How does a small protein grip a surface that offers exposed backbone in one place, greasy side chains in another, and charged groups around the rim? It has to satisfy hydrogen bonds and cover hydrophobic groups with a single fold. That is the problem posed by our target, a bacterial surface-adhesin protein E-like domain-containing protein. Every structure and binding effect here comes from computation, and none from a laboratory measurement.

The target sequence is: MRQFLAIGILAFPFCAMANWSEYAVQPNGDVHFFDSSRIERQGNVVTVWTRVRYKTSIMAASSYQSRVRINCVDKSEAIVQSTFFSDREWEKPAMATNKNAKPAVPVQDKSPSARLMNLVCGL

Our starting binder, a 68-residue miniprotein, is: EKVMSKETLEEAIKGKKSGEYPKLFKLYRDENGRVRLRVNPKVSRSEAYRITKFFDMFTQEQLEKLLQ

The binder's first five residues run alongside target residues 95 to 100, pairing backbone to backbone. Its third helix lies across target Tyr54, Ile58, Met59, Tyr64 and Phe84. We compare each variant with the baseline, the best design so far, and substitutions always refer to the binder.

## Variant 1: positions 3, 6 and 54

We begin with Val3→Thr, Lys6→Pro and Phe54→Leu. Val3 pairs with the backbone of target Thr97, Lys6 has no lasting contact, and Phe54 rests against target Met59, Ala61 and Phe84.

The variant ranks higher, and all three substitutions enter the baseline. Thr3 keeps the pairing, Pro6 stays clear, and Leu54 meets target Ile58, Met59 and Phe84. Binder Tyr21 and Arg50 gain hydrogen bonds to the target backbone. Leucine may let the helix settle more snugly, though we cannot credit it alone.

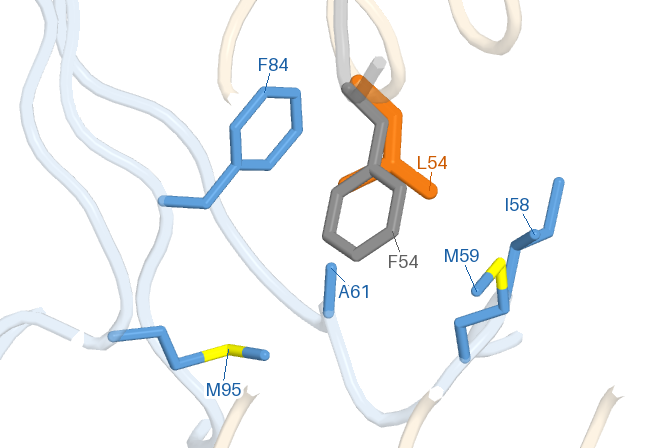
Phe54→Leu, with the old side chain gray, the new one orange, and target Ile58, Met59, Ala61, Phe84 and Met95 blue. Only one of the repeated predictions is pictured each time, with dashes for its possible hydrogen bonds; the text follows the consensus of the predictions, so the two can differ.

## Variant 2: positions 50, 51 and 55

Now take Arg50→Gln, Ile51→Met and Phe55→Pro. Arg50 lies against target Tyr54 and Ile58 and hydrogen-bonds to the backbone of Thr56 and Ala61. Ile51 grazes target Ile58, and Phe55 contacts Met59.

This scores far below the baseline, and no reliable binding arrangement emerges. Glutamine lacks arginine's reach and proline disrupts helices, so either could be responsible.

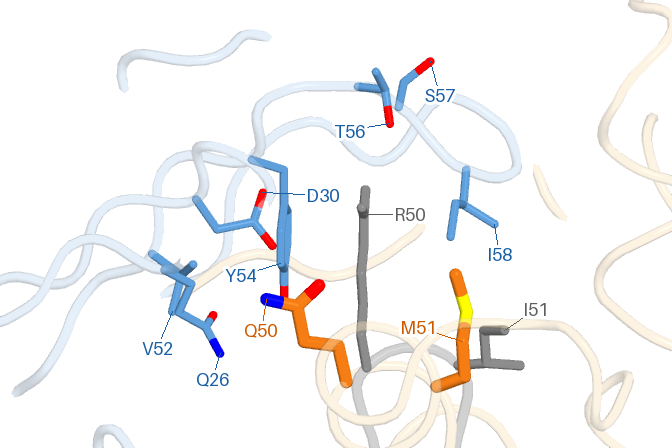
Arg50→Gln and Ile51→Met, laid onto the baseline pose near target Tyr54, Thr56, Ser57 and Ile58.

## Variant 3: positions 1, 54 and 57

Here we make Glu1→Arg, Leu54→Tyr and Met57→Pro. Glu1 hydrogen-bonds through its backbone to target Lys99 and Asn100. Leu54 sits among target Ile58, Met59 and Phe84, while Met57 spans Phe84, Ala96, Thr97 and Asn98.

The modelled interaction gets much weaker, and the binder shifts. Arg1 comes loose and Thr3 loses its pairing. The new tyrosine gives up target Ile58, and Pro57 reaches only Asn98. Both the strand and the helix appear compromised.

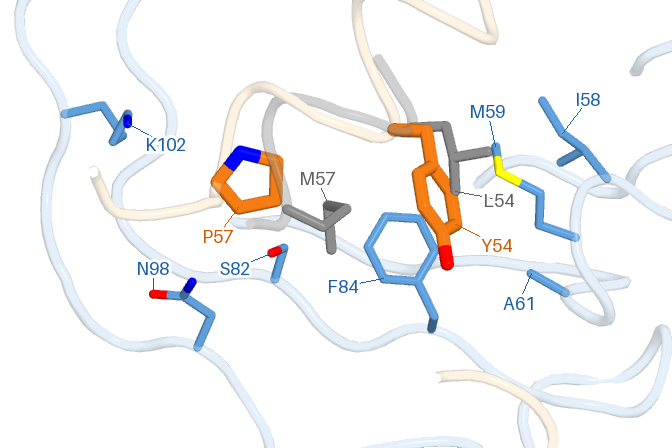
Met57→Pro and Leu54→Tyr near target Met59, Phe84 and Asn98, with the old binder laid onto the new pose.

## Variant 4: positions 1, 50 and 53

This variant combines Glu1→Arg, Arg50→Lys and Lys53→Glu. Glu1 holds the strand's end, Arg50 bonds to the target loop around Thr56, and Lys53 lies along target Tyr64, Ile79 and Phe84.

It ranks far lower. In a shifted pose, Arg1 only brushes the target, Lys50 moves to target Tyr64 and Ile79, and Glu53 hydrogen-bonds to Ser82 and Asn98. Lysine keeps arginine's charge but loses its backbone bonds, suggesting that charge alone is insufficient at 50.

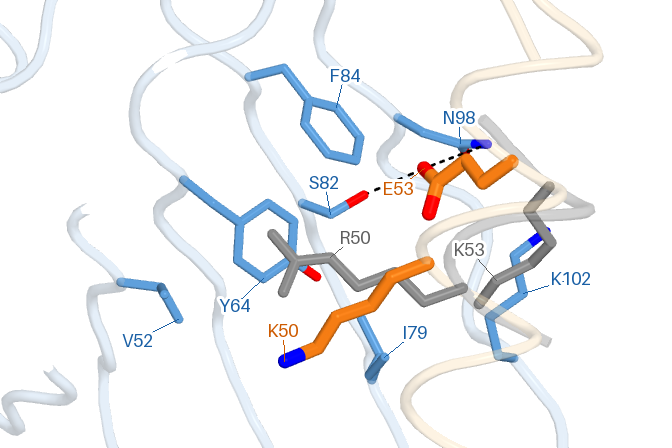
Arg50→Lys and Lys53→Glu near target Tyr64, Ile79, Ser82 and Asn98, with the old binder laid onto the new pose.

## Variant 5: positions 45, 47 and 50

Consider Arg45→Gln, Glu47→Arg and Arg50→Gln. Arg45 hydrogen-bonds to target Gln108, Glu47 sits near the similarly charged target Asp30, and Arg50 grips the loop.

By the model, this variant is much less likely to bind. Arg47 forms a salt bridge with target Asp30 and bonds to the backbone of Thr56 and Ser57. But Gln45 loses contact, and Gln50 retains only target Tyr54. The new salt bridge apparently cannot cover those losses.

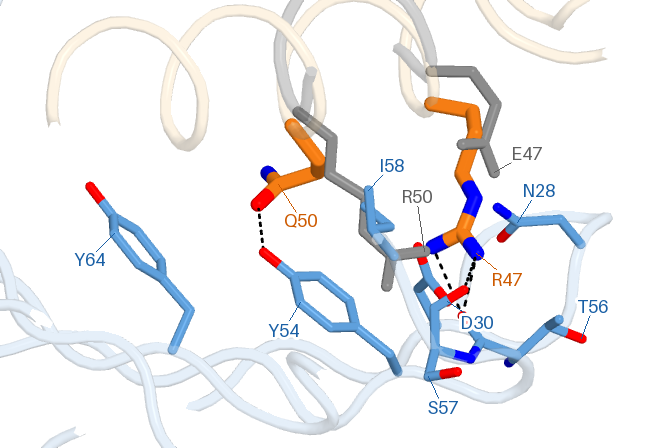
Arg50→Gln and Glu47→Arg near target Asp30, Tyr54, Thr56 and Ser57.

## Variant 6: positions 45, 53 and 57

Next come Arg45→Ala, Lys53→Gly and Met57→Ala. Arg45 reaches target Gln108, while Lys53 and Met57 both lie against target Phe84.

These substitutions are predicted to diminish binding sharply. Ala45 still meets target Gln108 and Ala57 keeps Phe84 and Asn98, but Gly53 makes only glancing contacts. The binder shifts and Glu1 loses its hydrogen bonds. Such short residues probably leave the target's face poorly covered.

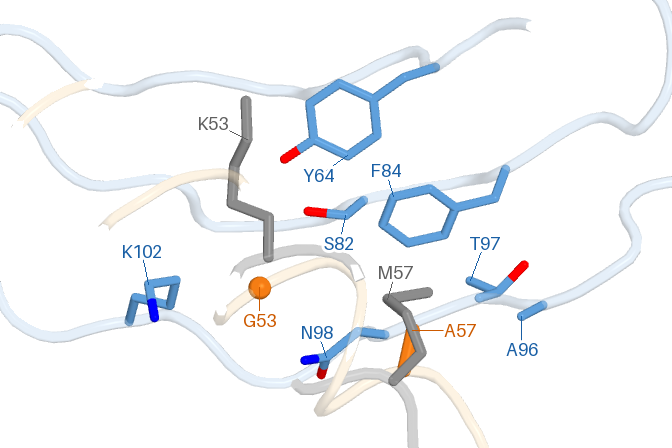
Met57→Ala and Lys53→Gly near target Tyr64, Phe84, Ala96 and Asn98.

## Variant 7: positions 21, 50 and 56

We turn to Tyr21→Phe, Arg50→Pro and Asp56→Lys. Tyr21 contacts target Ile58 and Met59, hydrogen-bonding to the latter's backbone. Arg50 holds the same loop, and Asp56 forms a salt bridge with target Lys102.

The variant falls far below the baseline, without a dependable pose. The likely causes are several: a lost hydroxyl, a proline within a helix, and two lysines brought together.

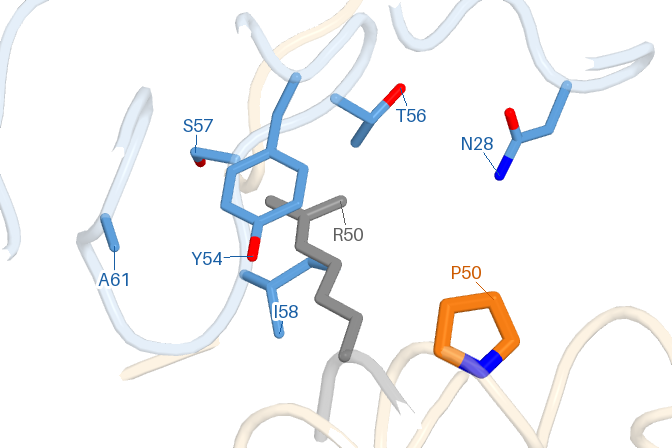
Arg50→Pro near target Tyr54, Thr56, Ile58 and Ala61.

## Variant 8: positions 11, 22 and 47

Now we try Glu11→Leu, Pro22→Asp and Glu47→Ala. Neither Glu11 nor Pro22 has a persistent target contact, and Glu47 lies near target Asp30.

The set is predicted to boost binding, so it joins the baseline. Leu11 brushes target Ala60, while Asp22 and Ala47 make no stable contact. Binder Ser46 gains a hydrogen bond to target Asn28, and binder Phe58 meets target Met59. Arg45 lets go of the target, and Tyr21 loses its hydrogen bond. Relief of charge repulsion is a plausible reason, though it is not isolated.

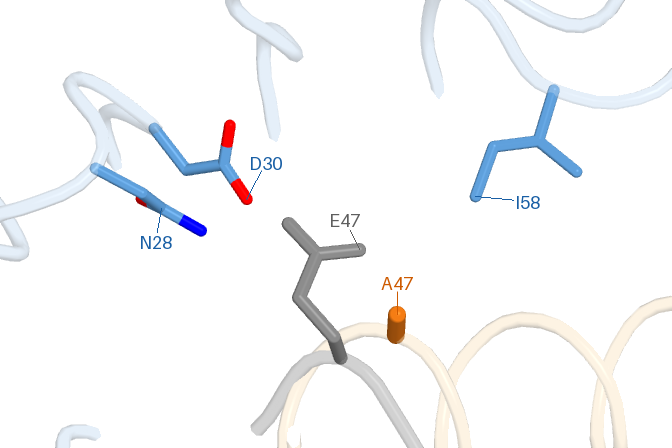
Glu47→Ala near target Asn28, Asp30 and Ile58.

## Variant 9: positions 10, 53 and 57

Here Glu10→Lys accompanies Lys53→Gly and Met57→Ala. Glu10 is off the interface, Lys53 covers target Tyr64 and Phe84, and Met57 stretches from Phe84 to Asn98.

The variant ranks lower. Lys10 stays clear of the target, and Gly53 and Ala57 only skim it. Binder Lys2 and Met4 lose contacts too, hinting that the long helix side chains help seat the strand.

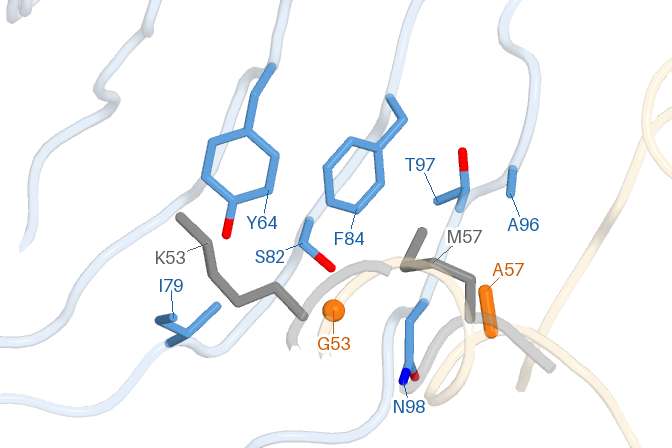
Met57→Ala and Lys53→Gly near target Tyr64, Phe84, Thr97 and Asn98.

## Variant 10: positions 5, 8 and 57

Take Ser5→Ala, Thr8→Asp and Met57→Gln. Ser5 and Thr8 both hydrogen-bond to the backbone of target Met95, and Met57 lies against the same target strand.

The modelled interaction weakens greatly. Ala5 and Asp8 move to target Ala94, and Glu1 loses its bonds, as though the strand has slipped. Gln57 still reaches target Phe84, but its polar amide may suit that surface poorly.

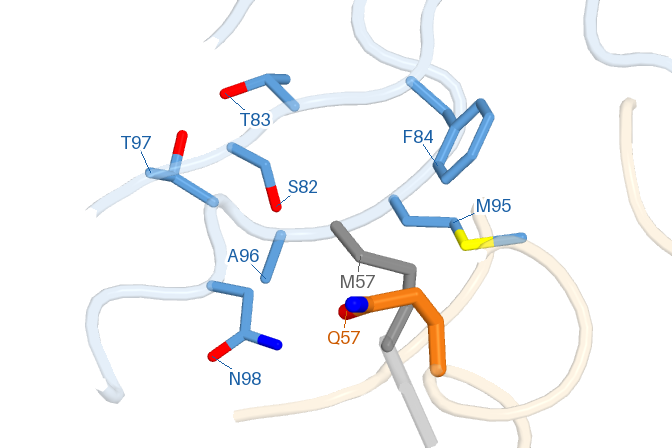
Met57→Gln near target Phe84, Met95, Ala96 and Asn98.

## Variant 11: positions 25, 53 and 58

Three tryptophans arrive with Phe25→Trp, Lys53→Trp and Phe58→Trp. Both phenylalanines contact target Met59, and Lys53 rests on target Tyr64 and Phe84.

This scores well below the baseline. Trp25 keeps target Met59, Trp58 hardly reaches it, and Trp53 makes broad contact from Ser82 to Asn98. Binder Ser46 loses its hydrogen bond, and Leu54 loses target Ile58. The added bulk may unseat the helix.

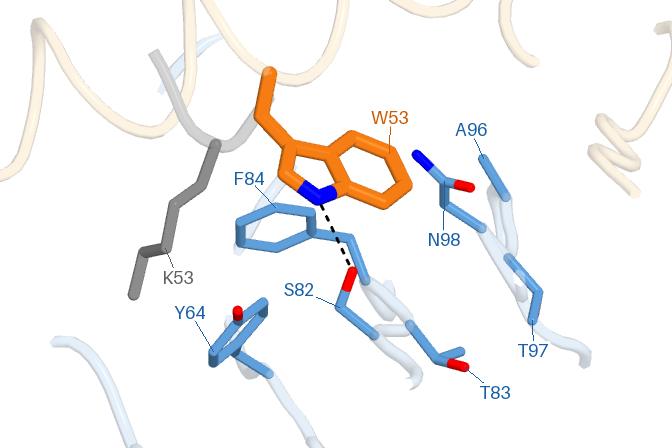
Lys53→Trp near target Tyr64, Ser82, Phe84 and Asn98.

## Variant 12: positions 55, 57 and 66

We make Phe55→Tyr, Met57→Ala and Leu66→Phe. Phe55 touches target Met59, Met57 bridges target Phe84 and residues 96 to 98, and Leu66 is away from the interface.

Binding is much less likely, by the model. Phe66 reaches target Met59, but Tyr55 loses it, and Ala57 keeps only Phe84. Alanine again seems too short to stand in for methionine.

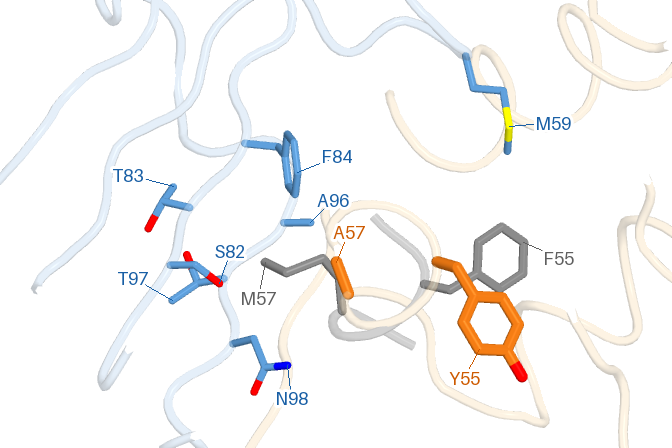
Met57→Ala and Phe55→Tyr near target Met59, Phe84, Ala96 and Asn98.

## Variant 13: positions 12, 50 and 53

Consider Ala12→Arg, Arg50→Trp and Lys53→Ser. Ala12 grazes target Met59, Arg50 bonds to the target loop's backbone, and Lys53 covers target Tyr64 and Phe84.

The variant ranks far lower, and its placement is uncertain. Tryptophan probably cannot reproduce arginine's hydrogen bonds, but without a trustworthy structure we cannot separate the causes.

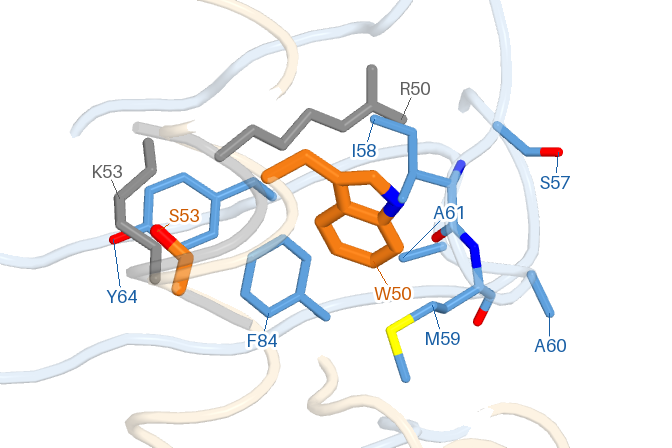
Arg50→Trp and Lys53→Ser, laid onto the baseline pose near target Ile58, Ala61, Tyr64 and Phe84.

## Variant 14: positions 21, 53 and 58

Now come Tyr21→Ile, Lys53→Glu and Phe58→Tyr. Tyr21 and Phe58 both touch target Met59, while Lys53 lies across the target's Tyr64 and Phe84 rings.

Predicted binding is greatly diminished. Tyr58 keeps target Met59, but Ile21 only brushes it. Glu53 hydrogen-bonds to target Ser82 and leaves Tyr64, and binder Asp56 loses its bond to target Asn98. Those rings may prefer lysine's long chain and positive tip to a carboxylate.

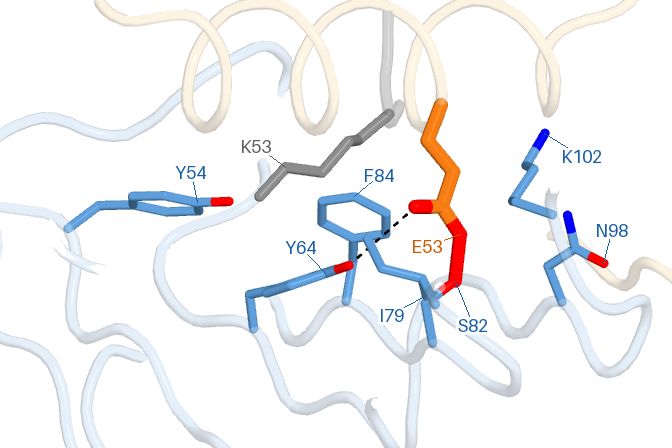
Lys53→Glu near target Tyr64, Ser82, Phe84 and Asn98.

## Variant 15: positions 1, 54 and 55

Here we have Glu1→Asp, Leu54→Phe and Phe55→His. Glu1 bonds to target Lys99 and Asn100, Leu54 contacts target Ile58, Met59 and Phe84, and Phe55 touches Met59.

The ranking is essentially unchanged, and we keep the baseline. Asp1 preserves both hydrogen bonds. Phe54 meets target Met59, Ala61, Phe84 and Met95, while His55 loses contact. Either these positions tolerate the swaps, or gains and losses cancel.

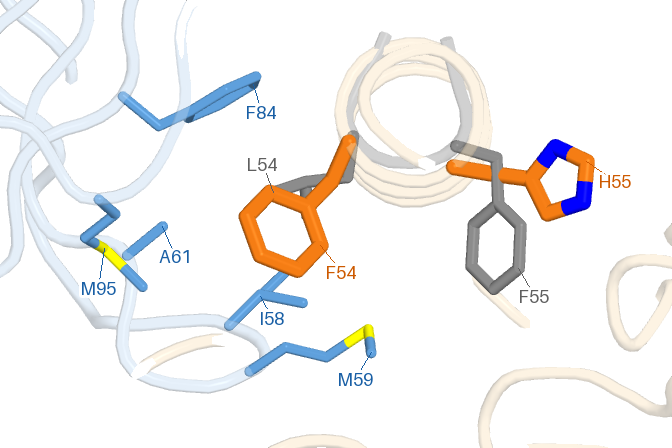
Leu54→Phe and Phe55→His near target Met59, Ala61, Phe84 and Met95.

## Variant 16: positions 1, 2 and 54

This variant carries Glu1→Arg, Lys2→Leu and Leu54→Val. Glu1 holds target Lys99 and Asn100, Lys2 rests against Asn98, and Leu54 occupies the hydrophobic patch beside target Phe84.

The modelled interaction becomes far weaker. Leu2 spreads over target Met95, Ala96 and Asn98, and Val54 still reaches Met59 and Phe84. But Arg1 detaches, and binder Thr3 and Ser5 lose their pairing. Repulsion between Arg1 and target Lys99 could explain this, since all three variants with Arg1 lose pairing here.

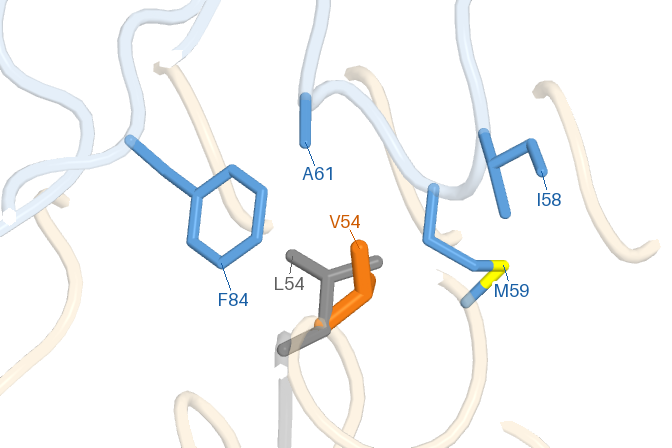
Leu54→Val near target Ile58, Met59, Ala61 and Phe84.

## What this target wants

The best design is variant 8: EKTMSPETLELAIKGKKSGEYDKLFKLYRDENGRVRLRVNPKVSRSAAYRITKLFDMFTQEQLEKLLQ

It carries Val3→Thr, Lys6→Pro, Glu11→Leu, Pro22→Asp, Glu47→Ala and Phe54→Leu. It ranks far above the starting binder, with a confidently predicted interface.

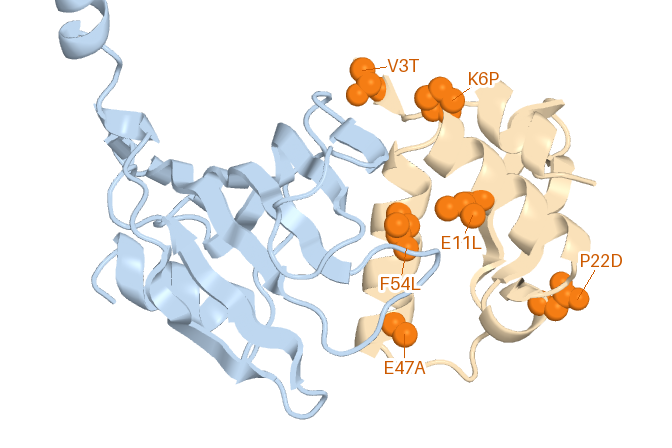
The final complex, with the target pale blue, the binder pale orange, and side chains that differ from the start as orange spheres.

Because substitutions come in threes, our lessons rest on patterns. The predictions favor a first strand paired with target residues 95 to 99, with an acidic residue at binder position 1 and Thr8 bonding to target Met95.

On the third helix, they favor Arg50 for hydrogen bonds to the target loop, Lys53 across target Tyr64 and Phe84, and Met57 between target Phe84 and Asn98. Every variant replacing one of these three ranks lower. Binder position 54 accepts leucine or phenylalanine, and aromatic side chains at 21, 25, 55 and 58 surround target Met59, though 55 may be less demanding. The best design also keeps Asp56 opposite target Lys102 and has a small, neutral residue at 47, near target Asp30.

The predictions disfavor arginine at the binder's first position, prolines within its third helix, and shortened or bulky replacements for that helix's long side chains. New contacts seldom appear to repay the loss of the backbone hydrogen bonds that hold this binder in place.